Researcher: The target is a DUF4258 domain-containing protein from Micromonosporaceae, and its site consists mostly of loops. The binder is a nanobody, numbered sequentially rather than by an antibody scheme.

The target sequence is MARRSVWVAVLNISWRTAEKISHRHQLTADEVRDAVVCVAGLTYAWDVDVERGERAIVQVHLRGRPALVVLYPTDDPIGDIWNLGSAYFTDT

The starting nanobody is EVQLVESGGGLVQPGRSLTLSCAASGFTFDVARQGWYRQAPGKQRELVAAIRSDRTYVADSVKGRFTISRDNAKNSIYLQMNSLRPEDTALYYCAARTRYSRDKYWGQGTQVTVSS

Modelled complex:
Amino acid sequence: MARRSVWVAVLNISWRTAEKISHRHQLTADEVRDAVVCVAGLTYAWDVDVERGERAIVQVHLRGRPALVVLYPTDDPIGDIWNLGSAYFTDT
Amino acid sequence: EVQLVESGGGLVQPGRSLTLSCAASGFTFDVARQGWYRQAPGKQRELVAAIRSDRTYVADSVKGRFTISRDNAKNSIYLQMNSLRPEDTALYYCAARTRYSRDKYWGQGTQVTVSS
């Protein structure tokens, strides 16, 4: 089964998710949106979460540092509306 | 080869209506997803409304005021904009893509200005 391509027209970020990425990862919702919303040529891999199902793991740079943005698809009619699962830096 | 041409923009007073049209040509395959985006100066481009088959999406900021429709015989989509407000002022773009393609086709945009 072909996997759909990842284009993010809308990124839904719940209050809980915004608080989580701010508190745990020092990331704002705005900078995450700026990295993925309406950005062509995103680098991503598909993954499956045991509880939430299929998701896209997008590789970005935030503040010049490598980061991952976890996206869950929605049931929108165009397939371009995503829920943010998490975002975090990957350098250690 | 794919062309999207928007029309119907203009300067209107608050509370008035406009209908935007987007005529498509050069489609040689099923274009599964079509929509309207807008971008105001200094703001990020945002999805306003979208249509696939008979299913539609309308952004919360314009829900109840804007309606998207498609006429397959004319190979066109429309955005009916009612009760226009100054914050609806933006360049409005028609866009299309298929589910499995990275290609996204854009029109050049049509300006909508809502001012008293």

Where do they meet?

Modeller: The site includes the target's N-terminal stretch around Arg4, Ser5 and Trp7, its Val37 and Cys38, and its segment from Asp75 to Ile81. Every structure and change in binding described here is computed rather than measured.

Researcher: Does Arg33Lys/Tyr100Gly/Ser101Thr/Arg102Leu raise, lower or preserve binding?

Modeller: It lowers predicted binding sharply. Originally, binder Arg33 and Arg102 hydrogen-bond to the target backbone at Ile78 and Leu42, respectively, while Tyr100 rests against target Arg4 and the Ser101 backbone bonds to target Ser5. The candidate has no reliable placement, and no single replacement can be blamed.

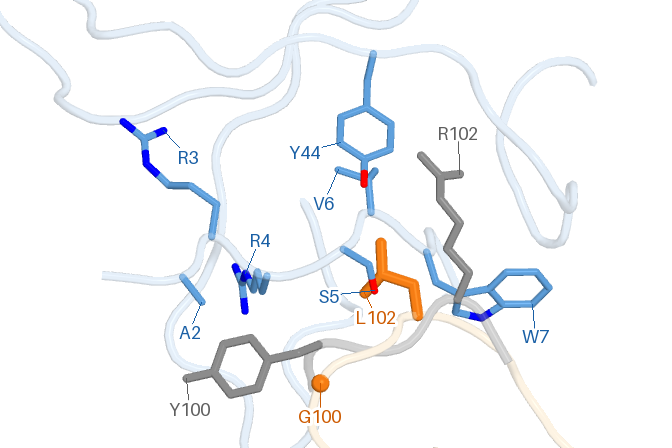
Arg102Leu and Tyr100Gly are overlaid on the earlier pose near target Arg4 and Ser5, with old side chains gray, new ones orange and target residues blue. Dashes in these pictures mark polar contacts in a single prediction; some don't hold up in repeat predictions, and the text doesn't count them.

Researcher: After Tyr57Leu/Arg99Asn/Tyr100Leu/Arg102Ile, does binding go down?

Modeller: Yes, it is predicted to fall far below the start. Binder Tyr57 lies against target Pro77 and Ile81, and Arg99 and Tyr100 against target Arg4. The new contacts are uncertain, but losing aromatic surface and the hydrogen-bonding side chain of binder Arg102 may outweigh any relief of repulsion between Arg99 and target Arg4.

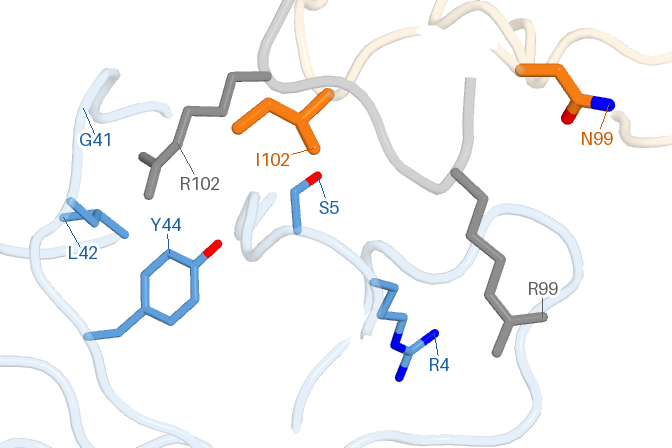
Arg102Ile and Arg99Asn are overlaid on the earlier pose near target Arg4, Ser5 and Leu42.

Researcher: Does Tyr57Pro alone favour binding or disfavour it?

Modeller: It strongly disfavours predicted binding, leaving no dependable pose. Proline probably cannot cover target Pro77 and Ile81 as the tyrosine ring does, and it may also distort the binder's backbone.

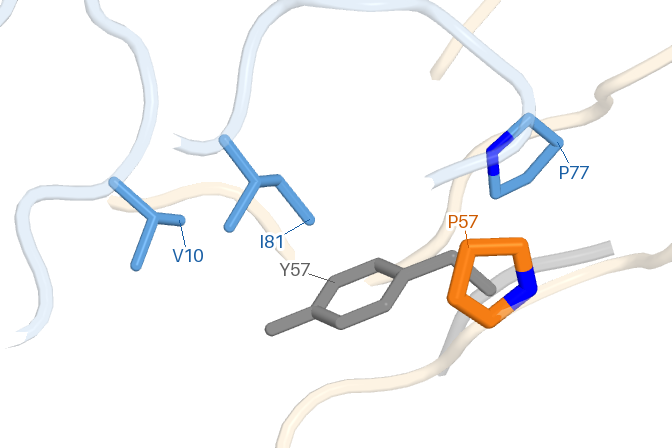
Tyr57Pro is overlaid on the earlier pose beside target Val10, Pro77 and Ile81.

Researcher: Does Tyr57Phe/Arg99Lys/Arg102Gln weaken or strengthen the grip?

Modeller: It greatly weakens the modelled grip. The changes look mild: phenylalanine keeps a ring for target Pro77, lysine keeps the charge near target Arg4, and glutamine could still donate a hydrogen bond to target Leu42. Without a trustworthy new pose, the contacts do not explain the drop.

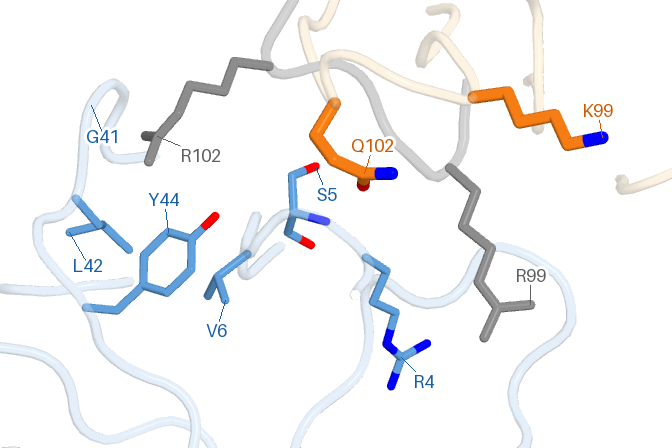
Arg102Gln and Arg99Lys are overlaid on the earlier pose near target Arg4, Ser5 and Leu42.

Researcher: Is the Arg52Gly candidate a stronger binder?

Modeller: No, it is predicted to be weaker. This CDR2 arginine leans on target Pro77 and hydrogen-bonds to its backbone. Glycine has no side chain for either job, a plausible cause, although the candidate's placement is uncertain.

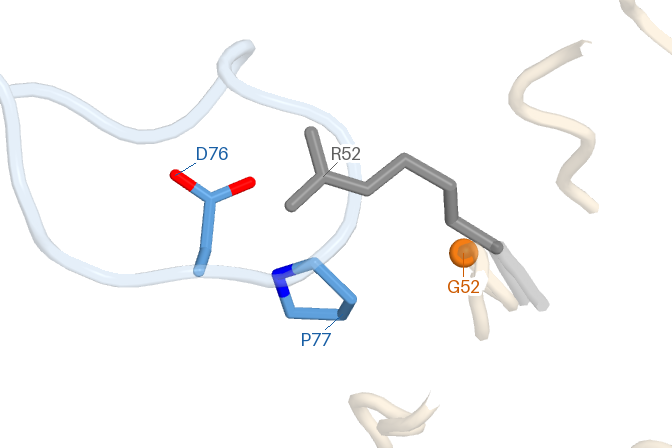
Arg52Gly is shown beside target Asp76 and Pro77.

Researcher: Does Thr56Glu/Arg97Lys/Tyr100Arg raise, lower or preserve binding?

Modeller: It lowers computed binding greatly, and no clear pose emerges. Binder Thr56 only grazes target Pro77, but Arg97 hydrogen-bonds to target Ser5 and forms a salt bridge with target Asp80. Lysine may miss that geometry, and the binder's new Arg100 could repel target Arg4.

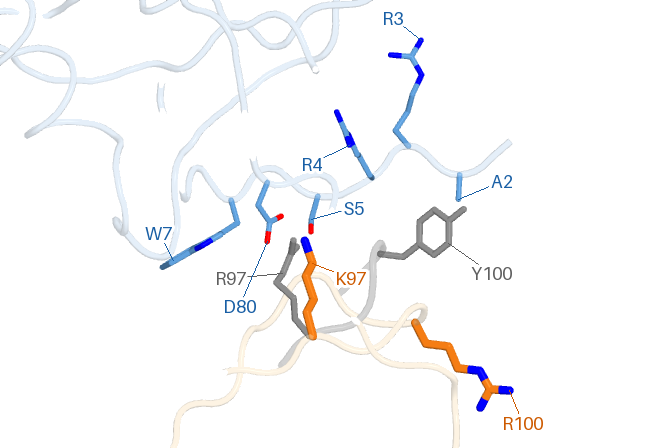
Arg97Lys and Tyr100Arg are overlaid on the earlier pose near target Arg4, Ser5 and Asp80.

Researcher: With Gln34Leu/Arg52Tyr/Thr56Ile/Arg97Ile, does binding fall?

Modeller: Yes, steeply in the prediction, so the start remains the best design so far. Binder Gln34 and Thr56 hardly reach the target. Losing the polar links from Arg52 to target Pro77 and from Arg97 to target Ser5 and Asp80 may matter more, but the new arrangement is unresolved.

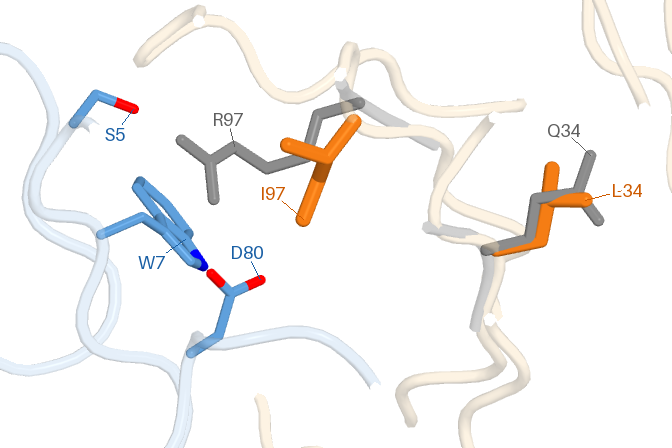
Arg97Ile and Gln34Leu are overlaid on the earlier pose near target Ser5, Trp7 and Asp80.

Researcher: Does Arg52Gly/Arg55Asn/Asp103Glu favour binding or disfavour it?

Modeller: It favours predicted binding and becomes the best design so far. In CDR2, Asn55 keeps the hydrogen bond to the backbone of target Asp75 and adds packing against target Pro77, which Gly52 now only brushes. Binder Ala50 also meets that proline, and Arg33 gains bonds to the target backbone at Asp76 and Pro77. In CDR3, Glu103 just reaches target Ser5. Since Arg52Gly alone does worse, its companions may let the region settle differently.

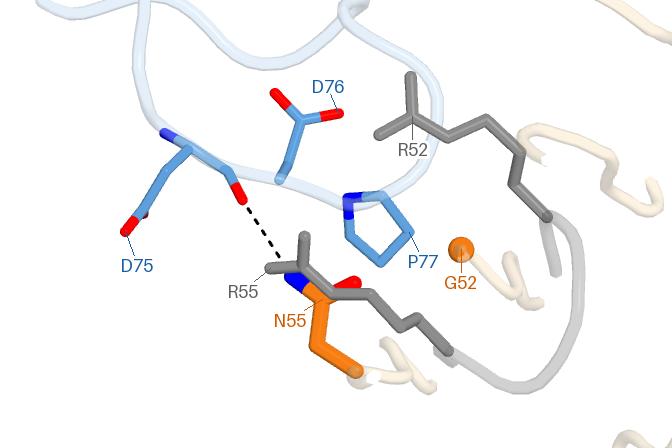
Arg55Asn and Arg52Gly are shown with target Asp75, Asp76 and Pro77.

Researcher: On that background, does Arg33Trp/Ala50Phe/Thr56Gln make a stronger binder?

Modeller: No, it is expected to be far weaker, with no convincing pose. Binder Arg33 and Ala50 already fit against target Pro77 and Ile78, while Thr56 is peripheral. Bulky rings may crowd that loop, and tryptophan is unlikely to reproduce the arginine's hydrogen bonds.

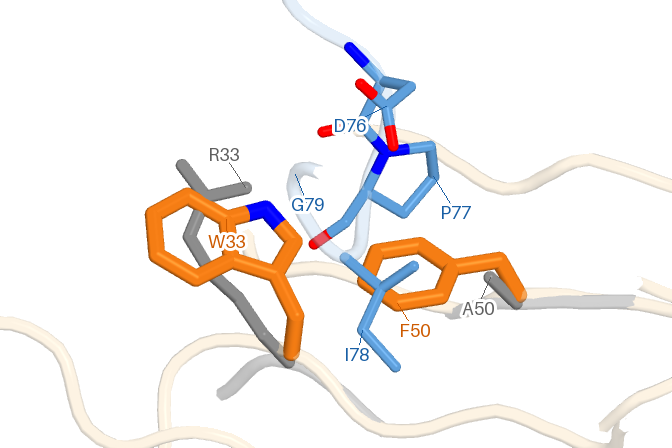
Arg33Trp and Ala50Phe are overlaid on the earlier pose near target Pro77 and Ile78.

Researcher: Does Ala95Arg weaken or strengthen the grip?

Modeller: It weakens the predicted grip severely. This alanine at the base of CDR3 scarcely meets target Ile78. A long, positive side chain might compete for space with binder Arg97 or repel it, though there is no reliable pose to confirm that.

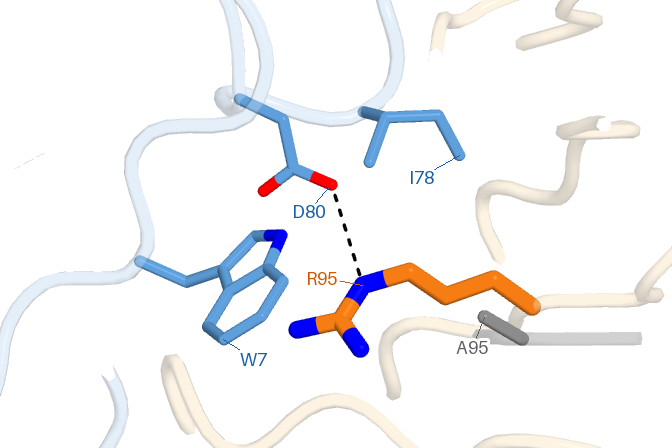
Ala95Arg is shown with target Trp7, Ile78 and Asp80.

Researcher: Is the Gln34Leu/Ala95Arg/Arg97Val/Arg102Trp candidate a stronger binder?

Modeller: Yes, it is predicted to be stronger and becomes the best design so far. Binder Arg95 packs against target Ile78 and takes over the salt bridge to target Asp80 from position 97, where valine keeps only the Ile78 packing. That handover may explain why Ala95Arg is tolerated here, and it removes a positive charge from beside target Arg4.

Binder Trp102 retains packing against that arginine but drops the bonds to target Arg3 and Ser5 that Arg102 makes in the preceding design. Binder Leu34 stays marginal. Elsewhere, Tyr37 gains a hydrogen bond to target Trp7 and Lys104 bonds to target Ser5, while binder Arg33 loses its bonds to the target backbone. The gain belongs to the combination.

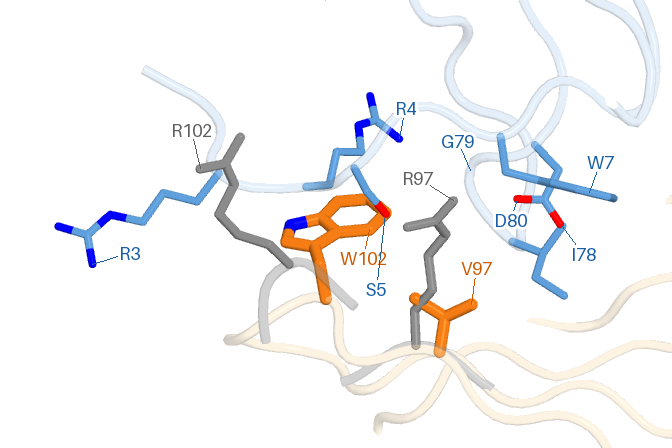
Arg97Val and Arg102Trp are shown with target Arg4, Ser5, Ile78 and Asp80.

Researcher: Does Asn55Ile/Tyr57Val/Arg95His raise, lower or preserve binding?

Modeller: It lowers modelled binding drastically and leaves the pose in doubt. Isoleucine cannot make asparagine's hydrogen bond to target Asp75, valine offers target Pro77 and Ile81 less surface, and mostly neutral histidine is a poor partner for target Asp80. Any of these could contribute.

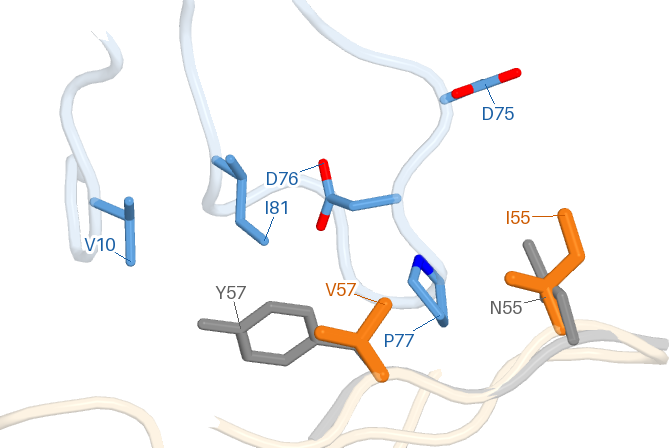
Asn55Ile and Tyr57Val are overlaid on the earlier pose near target Asp75, Pro77 and Ile81.

Researcher: After Ser101Phe, does binding go down?

Modeller: Yes, predicted binding goes down a long way. Neither residue at this CDR3 position touches the target consistently. Binder Lys104 trades a hydrogen bond to target Ser5 for a salt bridge with target Asp80, which does not explain so large a loss.

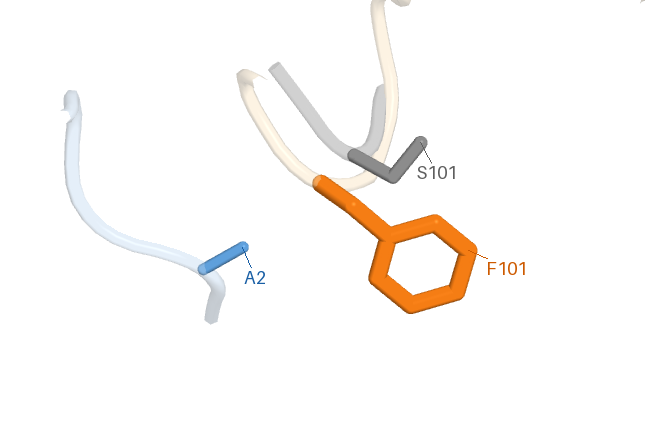
Ser101Phe is shown with target Ala2.

Researcher: Does Ala50Phe/Gly52Gln/Val97Leu favour binding or disfavour it?

Modeller: It heavily disfavours computed binding. Binder Ala50 sits against target Pro77 and Ile78, with Gly52 skimming the former and Val97 touching the latter. Every replacement adds bulk, so crowding is plausible, though the candidate cannot be placed with confidence.

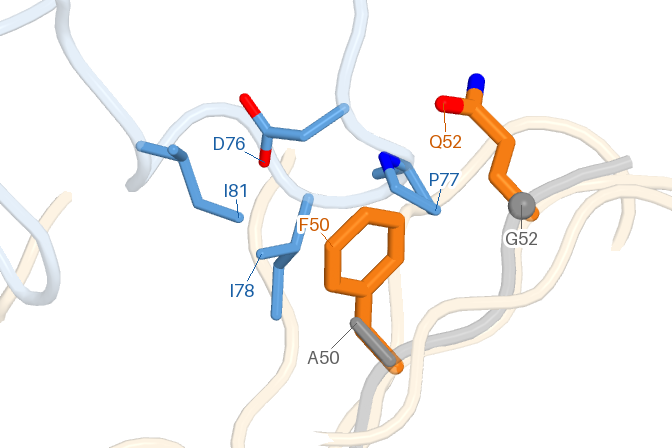
Ala50Phe and Gly52Gln are overlaid on the earlier pose near target Pro77, Ile78 and Ile81.

Researcher: Does Arg95Phe weaken or strengthen the grip?

Modeller: It greatly weakens the expected grip. Arginine packs against target Ile78 and pairs with target Asp80, whereas phenylalanine merely grazes target Trp7 and Cys38 in a shifted pose. Binder Val97 loses its packing and Gln44 its bond to target Val37. Although binder Lys104 picks up the aspartate, arginine's reach and charge seem important here.

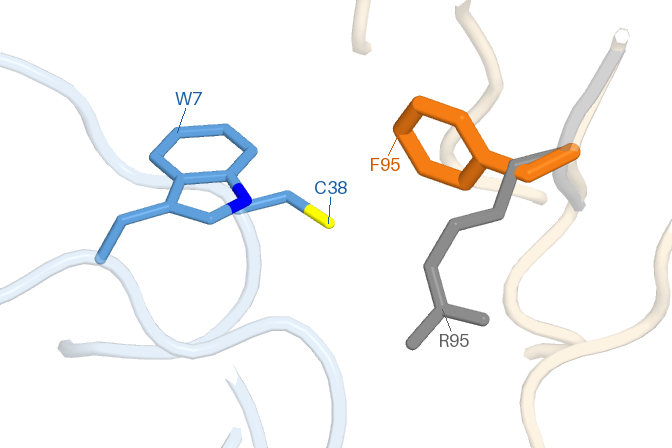
Arg95Phe is shown near target Trp7 and Cys38, with the old binder overlaid on the new pose.

Researcher: Is the Lys104Arg candidate a stronger binder?

Modeller: Yes, it is predicted to be stronger and is now the best design so far. This CDR3 arginine keeps lysine's hydrogen bonds to target Ser5 and adds a bond to the backbone of target Gly79, packing against target Trp7 and a salt bridge with target Asp80. Its flat guanidinium group donates hydrogen bonds in several directions, which probably lets it span both target segments. The backbone of binder Trp102 also gains a bond to target Ser5.

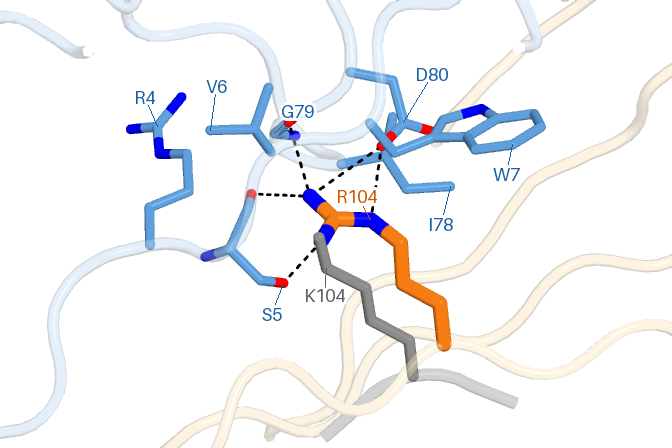
Lys104Arg is shown with target Ser5, Trp7, Gly79 and Asp80.

Researcher: Does Trp102Arg raise, lower or preserve binding?

Modeller: It lowers predicted binding sharply. Tryptophan lies against target Arg4 and Gly79, with its backbone bonded to target Ser5. Arginine keeps only the Arg4 contact, and binder Trp106 loses its packing against target Trp7. Binder Arg102 and Arg104 now both sit near target Arg4, so repulsion is a likely contributor.

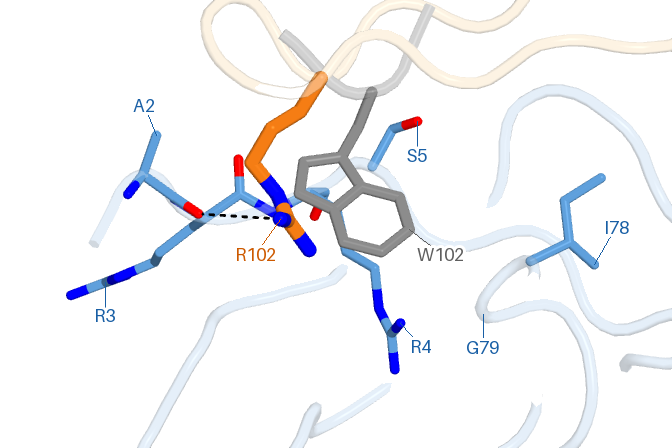
Trp102Arg is shown with target Arg4, Ser5 and Gly79.

Researcher: With Arg33Leu/Ala50Tyr/Ile51Leu/Arg104Lys, does binding drop?

Modeller: Yes, modelled binding drops greatly, with no settled pose. Returning to lysine probably gives up links to target Trp7, Gly79 and Asp80. Binder Leu33 and Tyr50 may also disturb the fit around target Pro77 and Ile78, where binder Ile51 makes little contact. Their effects cannot be separated.

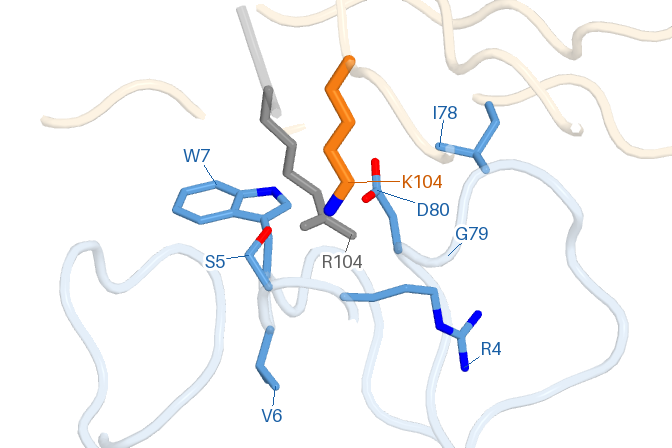
Arg104Lys is shown with target Ser5, Trp7, Gly79 and Asp80.

Researcher: Which design is best overall?

Modeller: The one carrying Gln34Leu/Arg52Gly/Arg55Asn/Ala95Arg/Arg97Val/Arg102Trp/Asp103Glu/Lys104Arg. It is predicted to bind far better than the start, with a confidently modelled interface.

Its sequence is EVQLVESGGGLVQPGRSLTLSCAASGFTFDVARLGWYRQAPGKQRELVAAIGSDNTYVADSVKGRFTISRDNAKNSIYLQMNSLRPEDTALYYCRAVTRYSWERYWGQGTQVTVSS

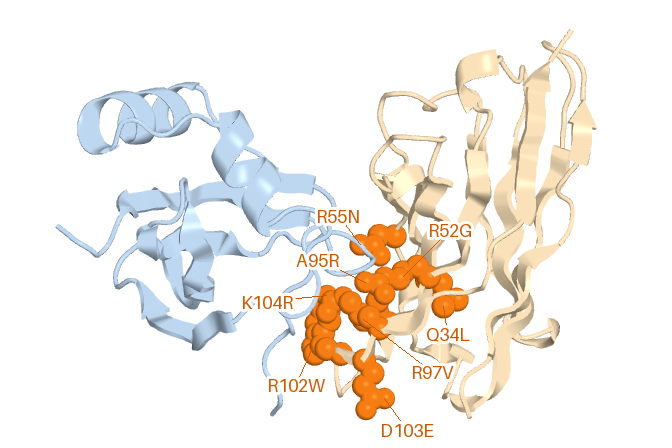
The whole final complex shows the target in pale blue and the binder in pale orange, with side chains that differ from the start as orange spheres.

Researcher: What does this target want from a binder?

Modeller: The predictions favour a close fit around target Pro77 and Ile78, supplied by the binder's compact Ala50, Asn55 and Val97, aromatic Tyr57, and long Arg33 and Arg95. They favour arginine at binder position 104, linking target Ser5, Trp7, Gly79 and Asp80, and, alongside it, tryptophan over arginine at position 102, facing target Arg4. The framework contributes too: Tyr37 hydrogen-bonds to target Trp7 and Asp80, Gln44 to target Val37, while Leu47 covers target Ala9 and Ile81 and Trp106 meets target Trp7.

They disfavour proline at binder position 57 and phenylalanine at 95 or 101. Large rings at 50 also look unfavourable, though they appear only with other replacements. Context matters as well: Arg52Gly and Ala95Arg each lower predicted binding alone, yet each belongs to a combination that raises it.